# Shaping a minibinder against a cupredoxin-like domain

Our starting design is a helical minibinder of 93 residues, set against a mostly loop-built surface of an EfeO-type cupredoxin-like domain-containing protein from Candidatus Nomurabacteria.

Target sequence: MSAGTENTSGSPTVADAPSTIKEFTITSKNFSFTPALITVKKGERVKITFENSAGFHDFKIDEYGLATKKTQSPTTEVLEFTADKVGSFEYYCSVGSHRATGMKGTLKVTE

Starting design: QKQKQKQKQKQEQFQKQEQGSKGLSLAEQMQLLFSEMRGYIAEMLMHIRMVRKAKSRRERRRLFKFFFNEDFFMEGELLVERFKRLMAAKAAQ

Modelled complex:
């Protein structure tokens, strides 16, 4: 069931780059993130472009120590890291009540 | 100390927003601002409705504090500041 499970919003924007860099754009609006799931393999270098297209939001992954500034749209901020921990990790907006009301997604890091 | 830290945070947030608006005309920036203000008001009204539906006074107070927090008011302050700056820019044309 894992074959072809990538959706268009969760896929890297550049097919088979010469490095192991996986690139994702995560967009915030309507108190949600798109995509709400991104998947990488352990050891891959990951580049996340956070685009706040509407509202007042940030982007955080606690287990990787990743955080953007809280910003009012429109903004763009880039985070880069190595996916060195296997598991499923929540990314979320820490603004006010947004996380508790569902503004979150999942970073899945597989072996 | 707290007031200076809050002012620094607002300035940093505003600078990021201005950078993202780079290349927009004044009219486009005003249109975006009004769209954001409408969204802010809609959020406020939604939260007020949720607070009014609370089953007890204790839960109503809890929800009010949860929704109308420092971040919510910071967003409002940033919107007012954007309005002031855009109106000043319009007056300078």
């Amino acid at each position: 069931m894992s074959a072809g499970t990538e959706n268009t919003s969760g896929s890297p924007t550049v097919a088979d780059a010469p490095s192991t860099i996986k690139e994702f754009t995560i967009t915030s609006k309507n108190f949600s993130f798109t995509p709400a799931l991104i998947t990488v393999k352990k050891g891959e270098r990951v580049k996340i472009t956070f685009e706040n297209s509407a509202g007042f939001h940030d982007f955080k992954i606690d287990e990787y120590g990743l955080a953007t500034k809280k910003t009012q749209s429109p903004t763009t901020e880039v985070l880069e890291f190595t996916a060195d921990k296997v598991g499923s990790f929540e990314y979320y907006c820490s603004v006010g009540s947004h996380r508790a009301t569902g503004m979150k997604g999942t970073l899945k890091v597989t072996e | 100390q707290k007031q200076k830290q809050k002012q620094k945070q607002k300035q940093e947030q505003f600078q990021k927003q201005e950078q993202g608006s780079k290349g927009l005309s004044l009219a486009e920036q005003m249109q975006l601002l009004f769209s954001e203000m409408r969204g802010y008001i809609a959020e406020m009204l939604m939260h007020i409705r949720m607070v009014r539906k609370a089953k007890s006074r204790r839960e109503r107070r809890r929800l009010f504090k949860f929704f109308f927090n420092e971040d919510f008011f910071m967003e409002g302050e940033l919107l007012v500041e954007r309005f002031k700056r855009l109106m000043a820019a319009k007056a300078a044309q």

The binder's first helix lies along the target's stretch from K69 to E77. Its second reaches the target's F31, A54, G55, S73 and P74, and its third rests on S97 and A100. The fourth gathers around the target's F56 and also meets K70, Q72, V95 and G96.

Every structure we discuss, and every gain, loss or neutral effect, is a computational estimate rather than a measurement. Each round makes one substitution in the baseline, the best design so far.

## Round 1: E43Q

We begin in the second helix with E43Q, and the result is a large predicted loss. In the baseline, the binder's E43 lies against the target's F31. Glutamine has nearly the same shape but no charge, and the variant cannot be placed reliably on the target. The charge may matter, although the contact with F31 does not tell us why.

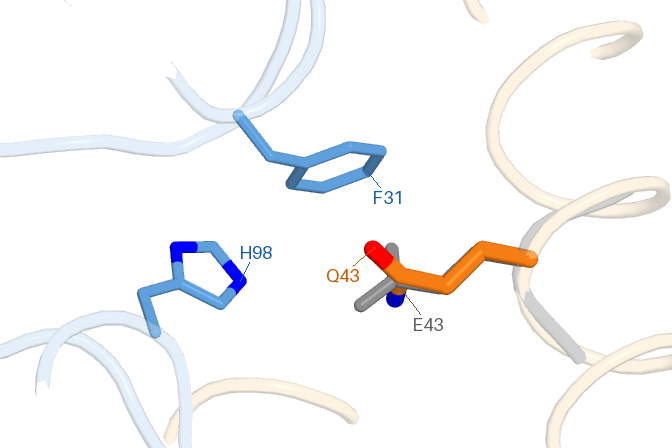
E43Q laid onto the baseline's pose near the target's F31 and H98, with the old side chain gray, the new one orange and target residues blue. In every panel, a dashed line is a polar contact in that particular model; the text goes by what most predictions agree on, which may be fewer bonds.

## Round 2: L78H

With L78H, in the fourth helix, the design is predicted to bind far more weakly. The binder's leucine presses against the ring of the target's F56, a natural pairing of nonpolar groups. Histidine leaves us without a dependable model of the complex. A plausible reading is that its polar, rigid ring makes a poor partner for F56.

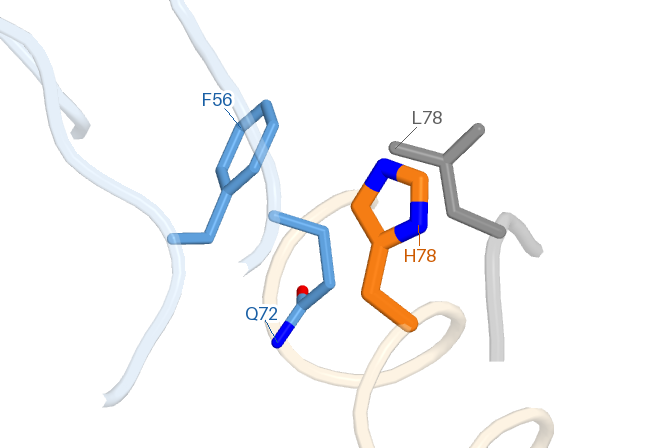
The binder's L78H beside the target's F56 and Q72.

## Round 3: D71E

Next comes D71E, in the same helix, and predicted affinity is much lower. The binder's D71 nestles against the target's K70, V95 and G96, forming a salt bridge with K70 and a hydrogen bond to the G96 backbone. Glutamate keeps the charge, yet no convincing binding arrangement emerges. Its extra carbon probably carries the carboxylate past the spot where it can serve both partners.

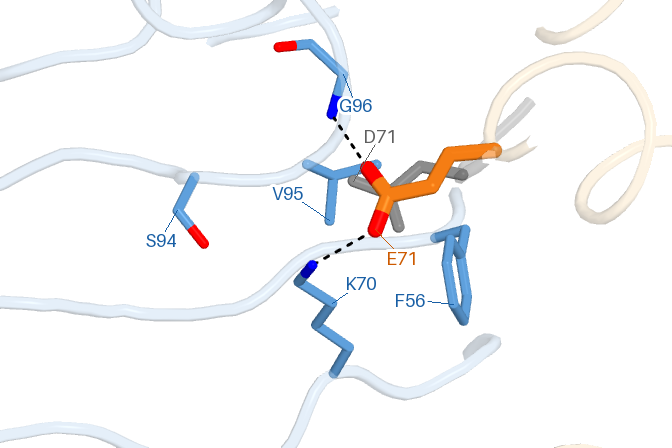
The binder's D71E with the target's F56, K70, S94, V95 and G96.

## Round 4: G20V

For G20V, in the first helix, the predicted effect is negative. The binder's glycine only grazes the target's P74, whereas valine sits against both P74 and T75. The binder's Q13 also picks up contacts with the target's T71 and Q72. So added contact need not mean a better design, and these contacts leave the loss unexplained.

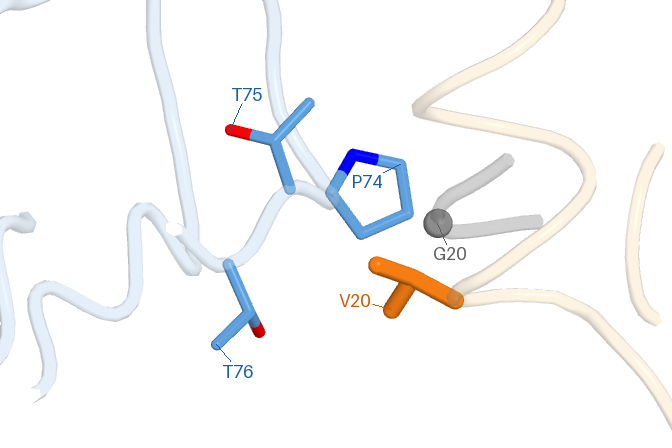
The binder's G20V next to the target's P74, T75 and T76.

## Round 5: K16F

K16F leaves predicted affinity about where it was. The binder's lysine, in the first helix, lies along the target's K69 and T71 and forms a salt bridge with E77. Phenylalanine gives up that bridge, keeps the packing and extends it to T75. Nearby, the binder's Q13 engages the target's T71 and Q72, while its Q17 leaves P74. The exchanges may simply balance, and we keep the lysine.

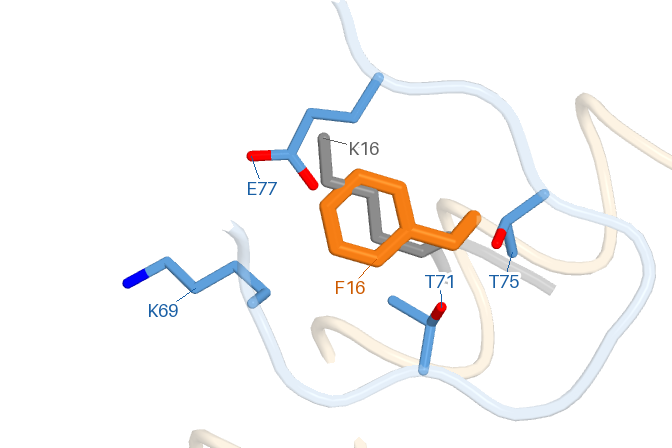
The binder's K16F among the target's K69, T71, T75 and E77.

## Round 6: E75N

Back in the fourth helix, E75N is predicted to bind far worse. The binder's E75 rests on the target's F56, and its backbone hydrogen-bonds to Q72. The shorter asparagine still touches F56, but that bond disappears.

Other contacts shift too. The binder's Q17 and H47 gain hydrogen bonds to the target's Q72 and S97, respectively, and its E43 meets H98. However, the binder's K16 leaves the target's T71, and its F66 comes away from S97 and A100. Shortening this side chain may disturb how the whole binder sits.

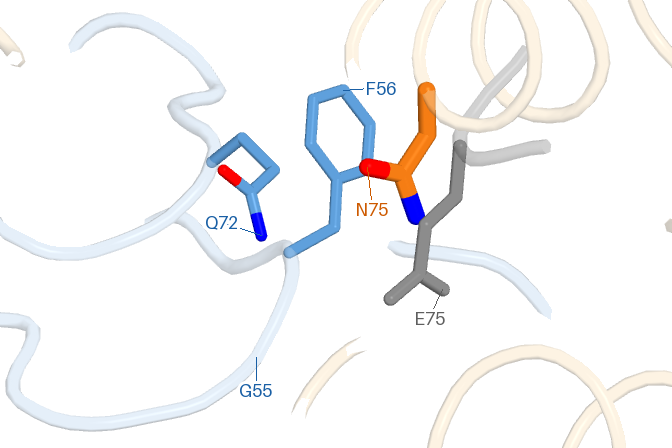
The binder's E75N with the target's G55, F56 and Q72.

## Round 7: G20A

G20A brings a large predicted loss. Alanine adds just a methyl group where the binder's glycine skims the target's P74, yet the complex has no trustworthy placement. Crowding alone is a poor explanation, since the bigger valine does less harm. Glycine is favored over both, for reasons the contacts do not reveal.

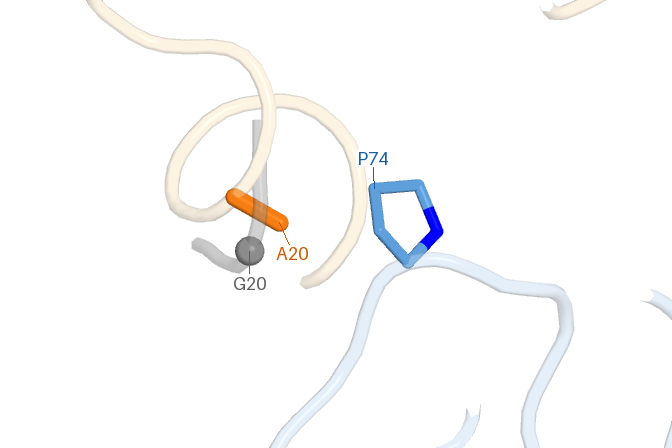
The binder's G20A beside the target's P74.

## Round 8: D71H

With D71H, the predicted effect is strongly negative. Histidine replaces the carboxylate that links the binder to the target's K70 and G96 with a bulkier, largely neutral ring, and no reliable complex results. Taken with the glutamate result, this suggests that the site needs both a negative charge and aspartate's short reach.

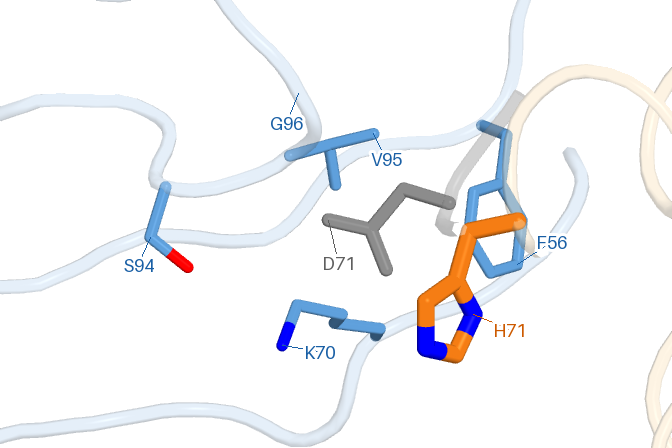
The binder's D71H with the target's F56, K70, S94, V95 and G96.

## Round 9: E75Q

E75Q makes little difference to predicted binding. The binder's glutamine stays against the target's F56 and offers Q72 a side-chain hydrogen bond in place of the backbone one. The binder's Q13 gains contacts with the target's T71 and Q72, while its K16 loses T71 and its R82 loses a hydrogen bond to the S73 backbone. Set beside asparagine, this suggests that length matters more than charge here. The baseline keeps glutamate.

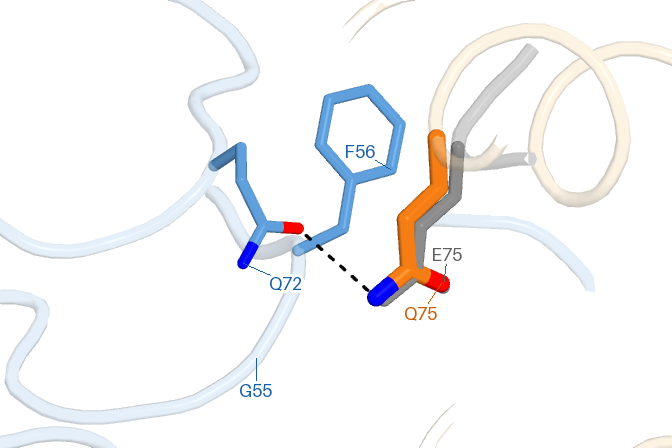
The binder's E75Q near the target's G55, F56 and Q72.

## Round 10: E75L

Predicted affinity is far lower with E75L. Leucine could in principle cover the target's F56, as the binder's glutamate does, but the variant finds no well-supported position. It is shorter, branched and without a polar tip. Together, the substitutions here point to a need for a long side chain with a polar end, charged or not.

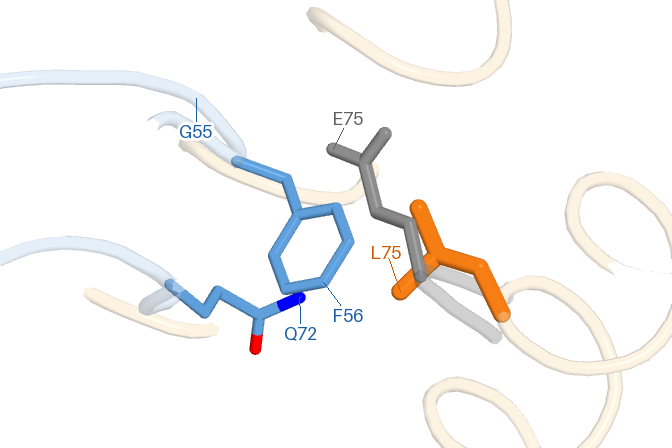
The binder's E75L laid onto the baseline's pose, with the target's G55, F56 and Q72.

## Round 11: E12D

For E12D, in the first helix, the predicted effect is roughly neutral. The binder's E12 forms a salt bridge with the target's K69, whereas the shorter aspartate makes no lasting contact with the target. That bridge apparently contributes little, perhaps because water competes well for such charges. The baseline stands.

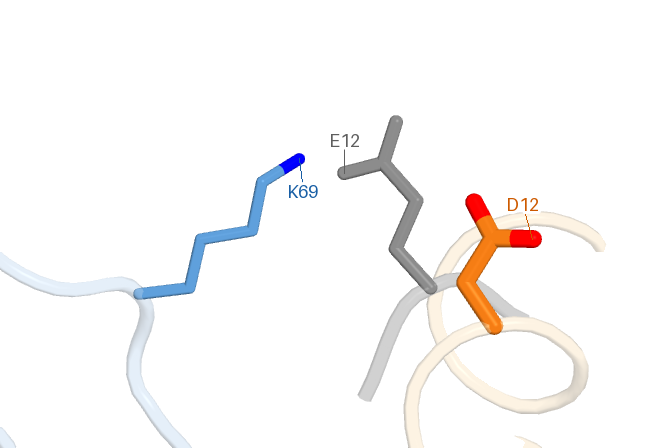
The binder's E12D and the target's K69.

## Round 12: F67Y

F67Y, in the third helix, gives a predicted gain. Both the old and the new binder ring rest on the target's S97. Tyrosine's hydroxyl may suit this polar neighborhood, though no hydrogen bond from it appears.

Meanwhile, the binder's Q13 settles against the target's T71 and Q72 and hydrogen-bonds to the Q72 backbone, as its K16 leaves T71 and its Q17 leaves P74. Similar Q13 contacts arise in rounds with no gain, so they do not explain this one. We carry F67Y into the baseline.

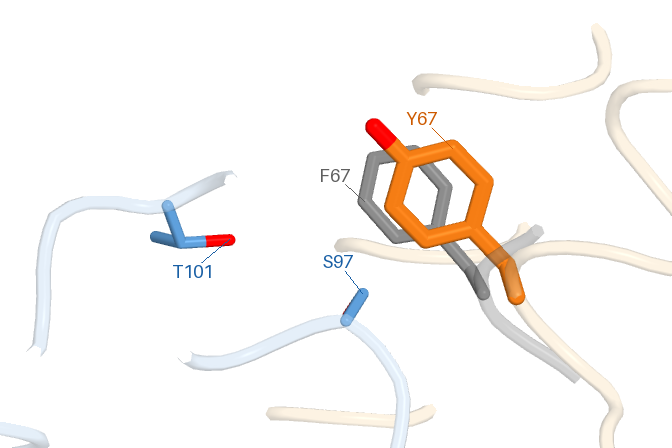
The binder's F67Y beside the target's S97 and T101.

## Round 13: M74E

With M74E, in the fourth helix, the design is predicted to bind about as well as the new baseline. The binder's methionine touches the target's F56, and so does glutamate. Its carbon stem presumably supplies enough contact while the charged end stays in water. Methionine remains in place.

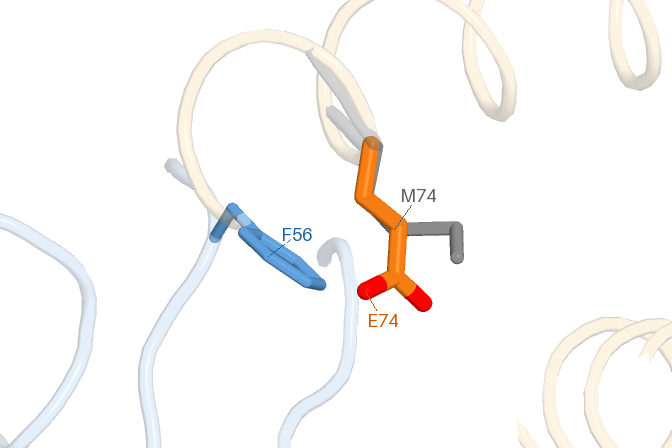
The binder's M74E against the target's F56.

## Round 14: E36K

In the second helix, E36K is predicted to bind much more weakly. The binder's E36 lies against the target's A54 and hydrogen-bonds to S73 and the G55 backbone, tying into separate loops. Lysine is longer, oppositely charged and unable to accept those hydrogen bonds, which probably explains why no credible complex is found.

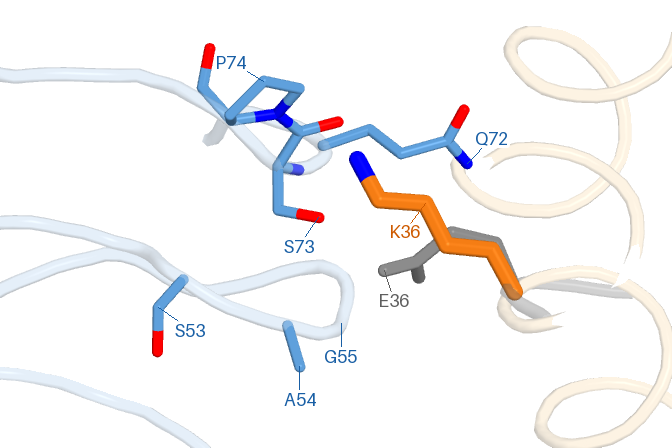
The binder's E36K laid onto the baseline's pose, with the target's S53, A54, G55, Q72, S73 and P74.

## Round 15: Q13T

With Q13T, in the first helix, the design is predicted to bind more tightly. The binder's glutamine touches the target's T71 and Q72 and hydrogen-bonds to the Q72 backbone. Threonine keeps only the T71 contact.

Elsewhere, the binder's Q17 gains packing against the target's Q72 but loses a hydrogen bond to the S73 backbone, and its loop residue N69 meets the target's G96. The binder's K16 leaves the target's K69, and its E75 backbone releases Q72. A compact side chain may let the helices settle more comfortably, despite the lost hydrogen bonds. Q13T joins F67Y in the baseline.

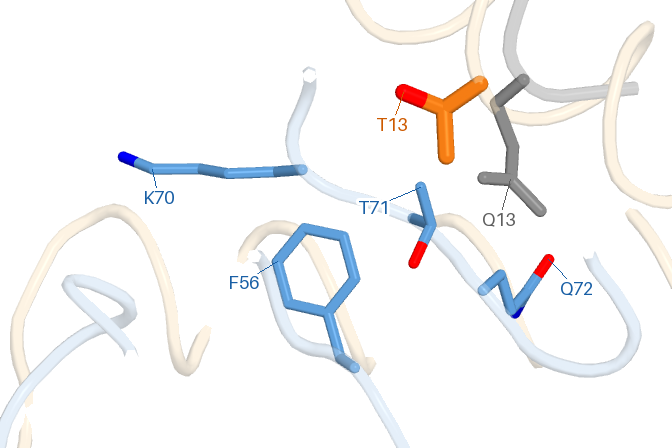
The binder's Q13T with the target's F56, K70, T71 and Q72.

## Round 16: T13L

T13L produces a predicted loss. Where the binder's threonine rests on the target's T71, leucine reaches to F56 instead, and the binder's E12 regains its salt bridge with the target's K69. Neither compensates. Since threonine outperforms both glutamine and leucine, a small side chain beside T71 seems the better fit, and we keep it.

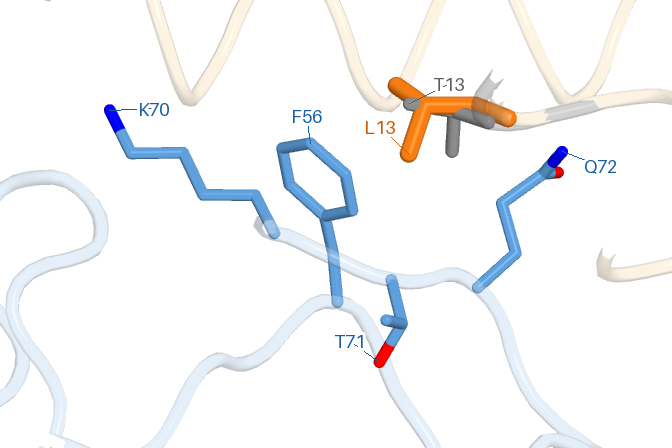
The binder's T13L with the target's F56, K70, T71 and Q72.

## Round 17: F66M

With F66M, in the third helix, predicted affinity is much lower. The binder's phenylalanine spans the target's S97 and A100, while methionine touches only S97. The binder's N69 also leaves the target's G96. New contacts from the binder's E12 and K16 to the target's K69, and from its L79 to Q72, do not make up for this. The broad, rigid ring likely steadies this side of the interface better than a flexible chain can.

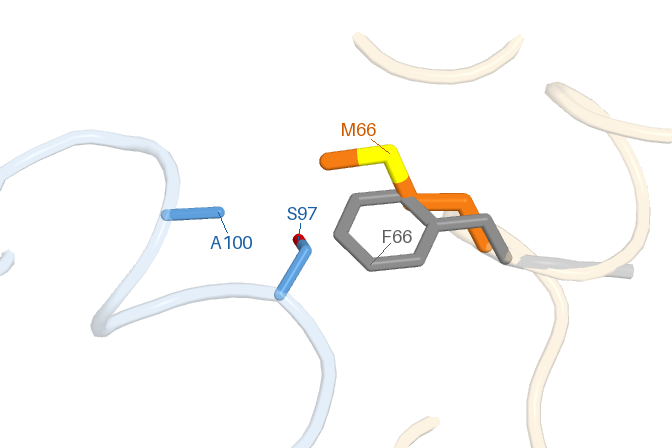
The binder's F66M beside the target's S97 and A100.

## The resulting design

The best design is the baseline from round 15, carrying Q13T and F67Y. It is predicted to bind far better than the starting design, and its interface is modelled with confidence.

Final design: QKQKQKQKQKQETFQKQEQGSKGLSLAEQMQLLFSEMRGYIAEMLMHIRMVRKAKSRRERRRLFKFYFNEDFFMEGELLVERFKRLMAAKAAQ

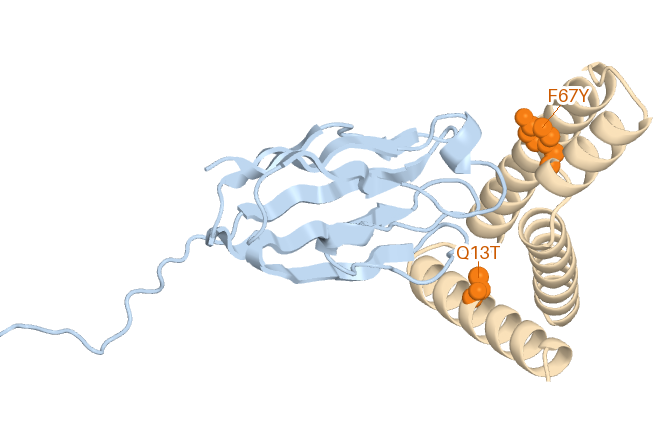
The whole final complex, with the target pale blue, the binder pale orange and the side chains that differ from the start as orange spheres.

## What this target wants

The predictions favor precisely placed acids on the binder: D71 at the target's K70 and G96, and E36 at its G55 and S73. They also favor the binder's E43, which in the final model touches the target's F31 and hydrogen-bonds to H98.

Around the target's F56, they favor a nonpolar leucine at binder position 78 and a long, polar glutamate or glutamine at 75, while 74 accepts methionine or glutamate. By the target's S97, they favor aromatic rings on the binder, with phenylalanine at 66 and tyrosine at 67. In the binder's first helix, they prefer a compact threonine at 13 and glycine at 20, and the salt bridges from 12 and 16 appear dispensable.

They disfavor lengthening the binder's D71, removing or reversing the charge of those key acids, putting histidine at 78, shortening the side chain at 75, losing the ring at 66, and adding bulk at 13 or 20, even when it creates new contacts.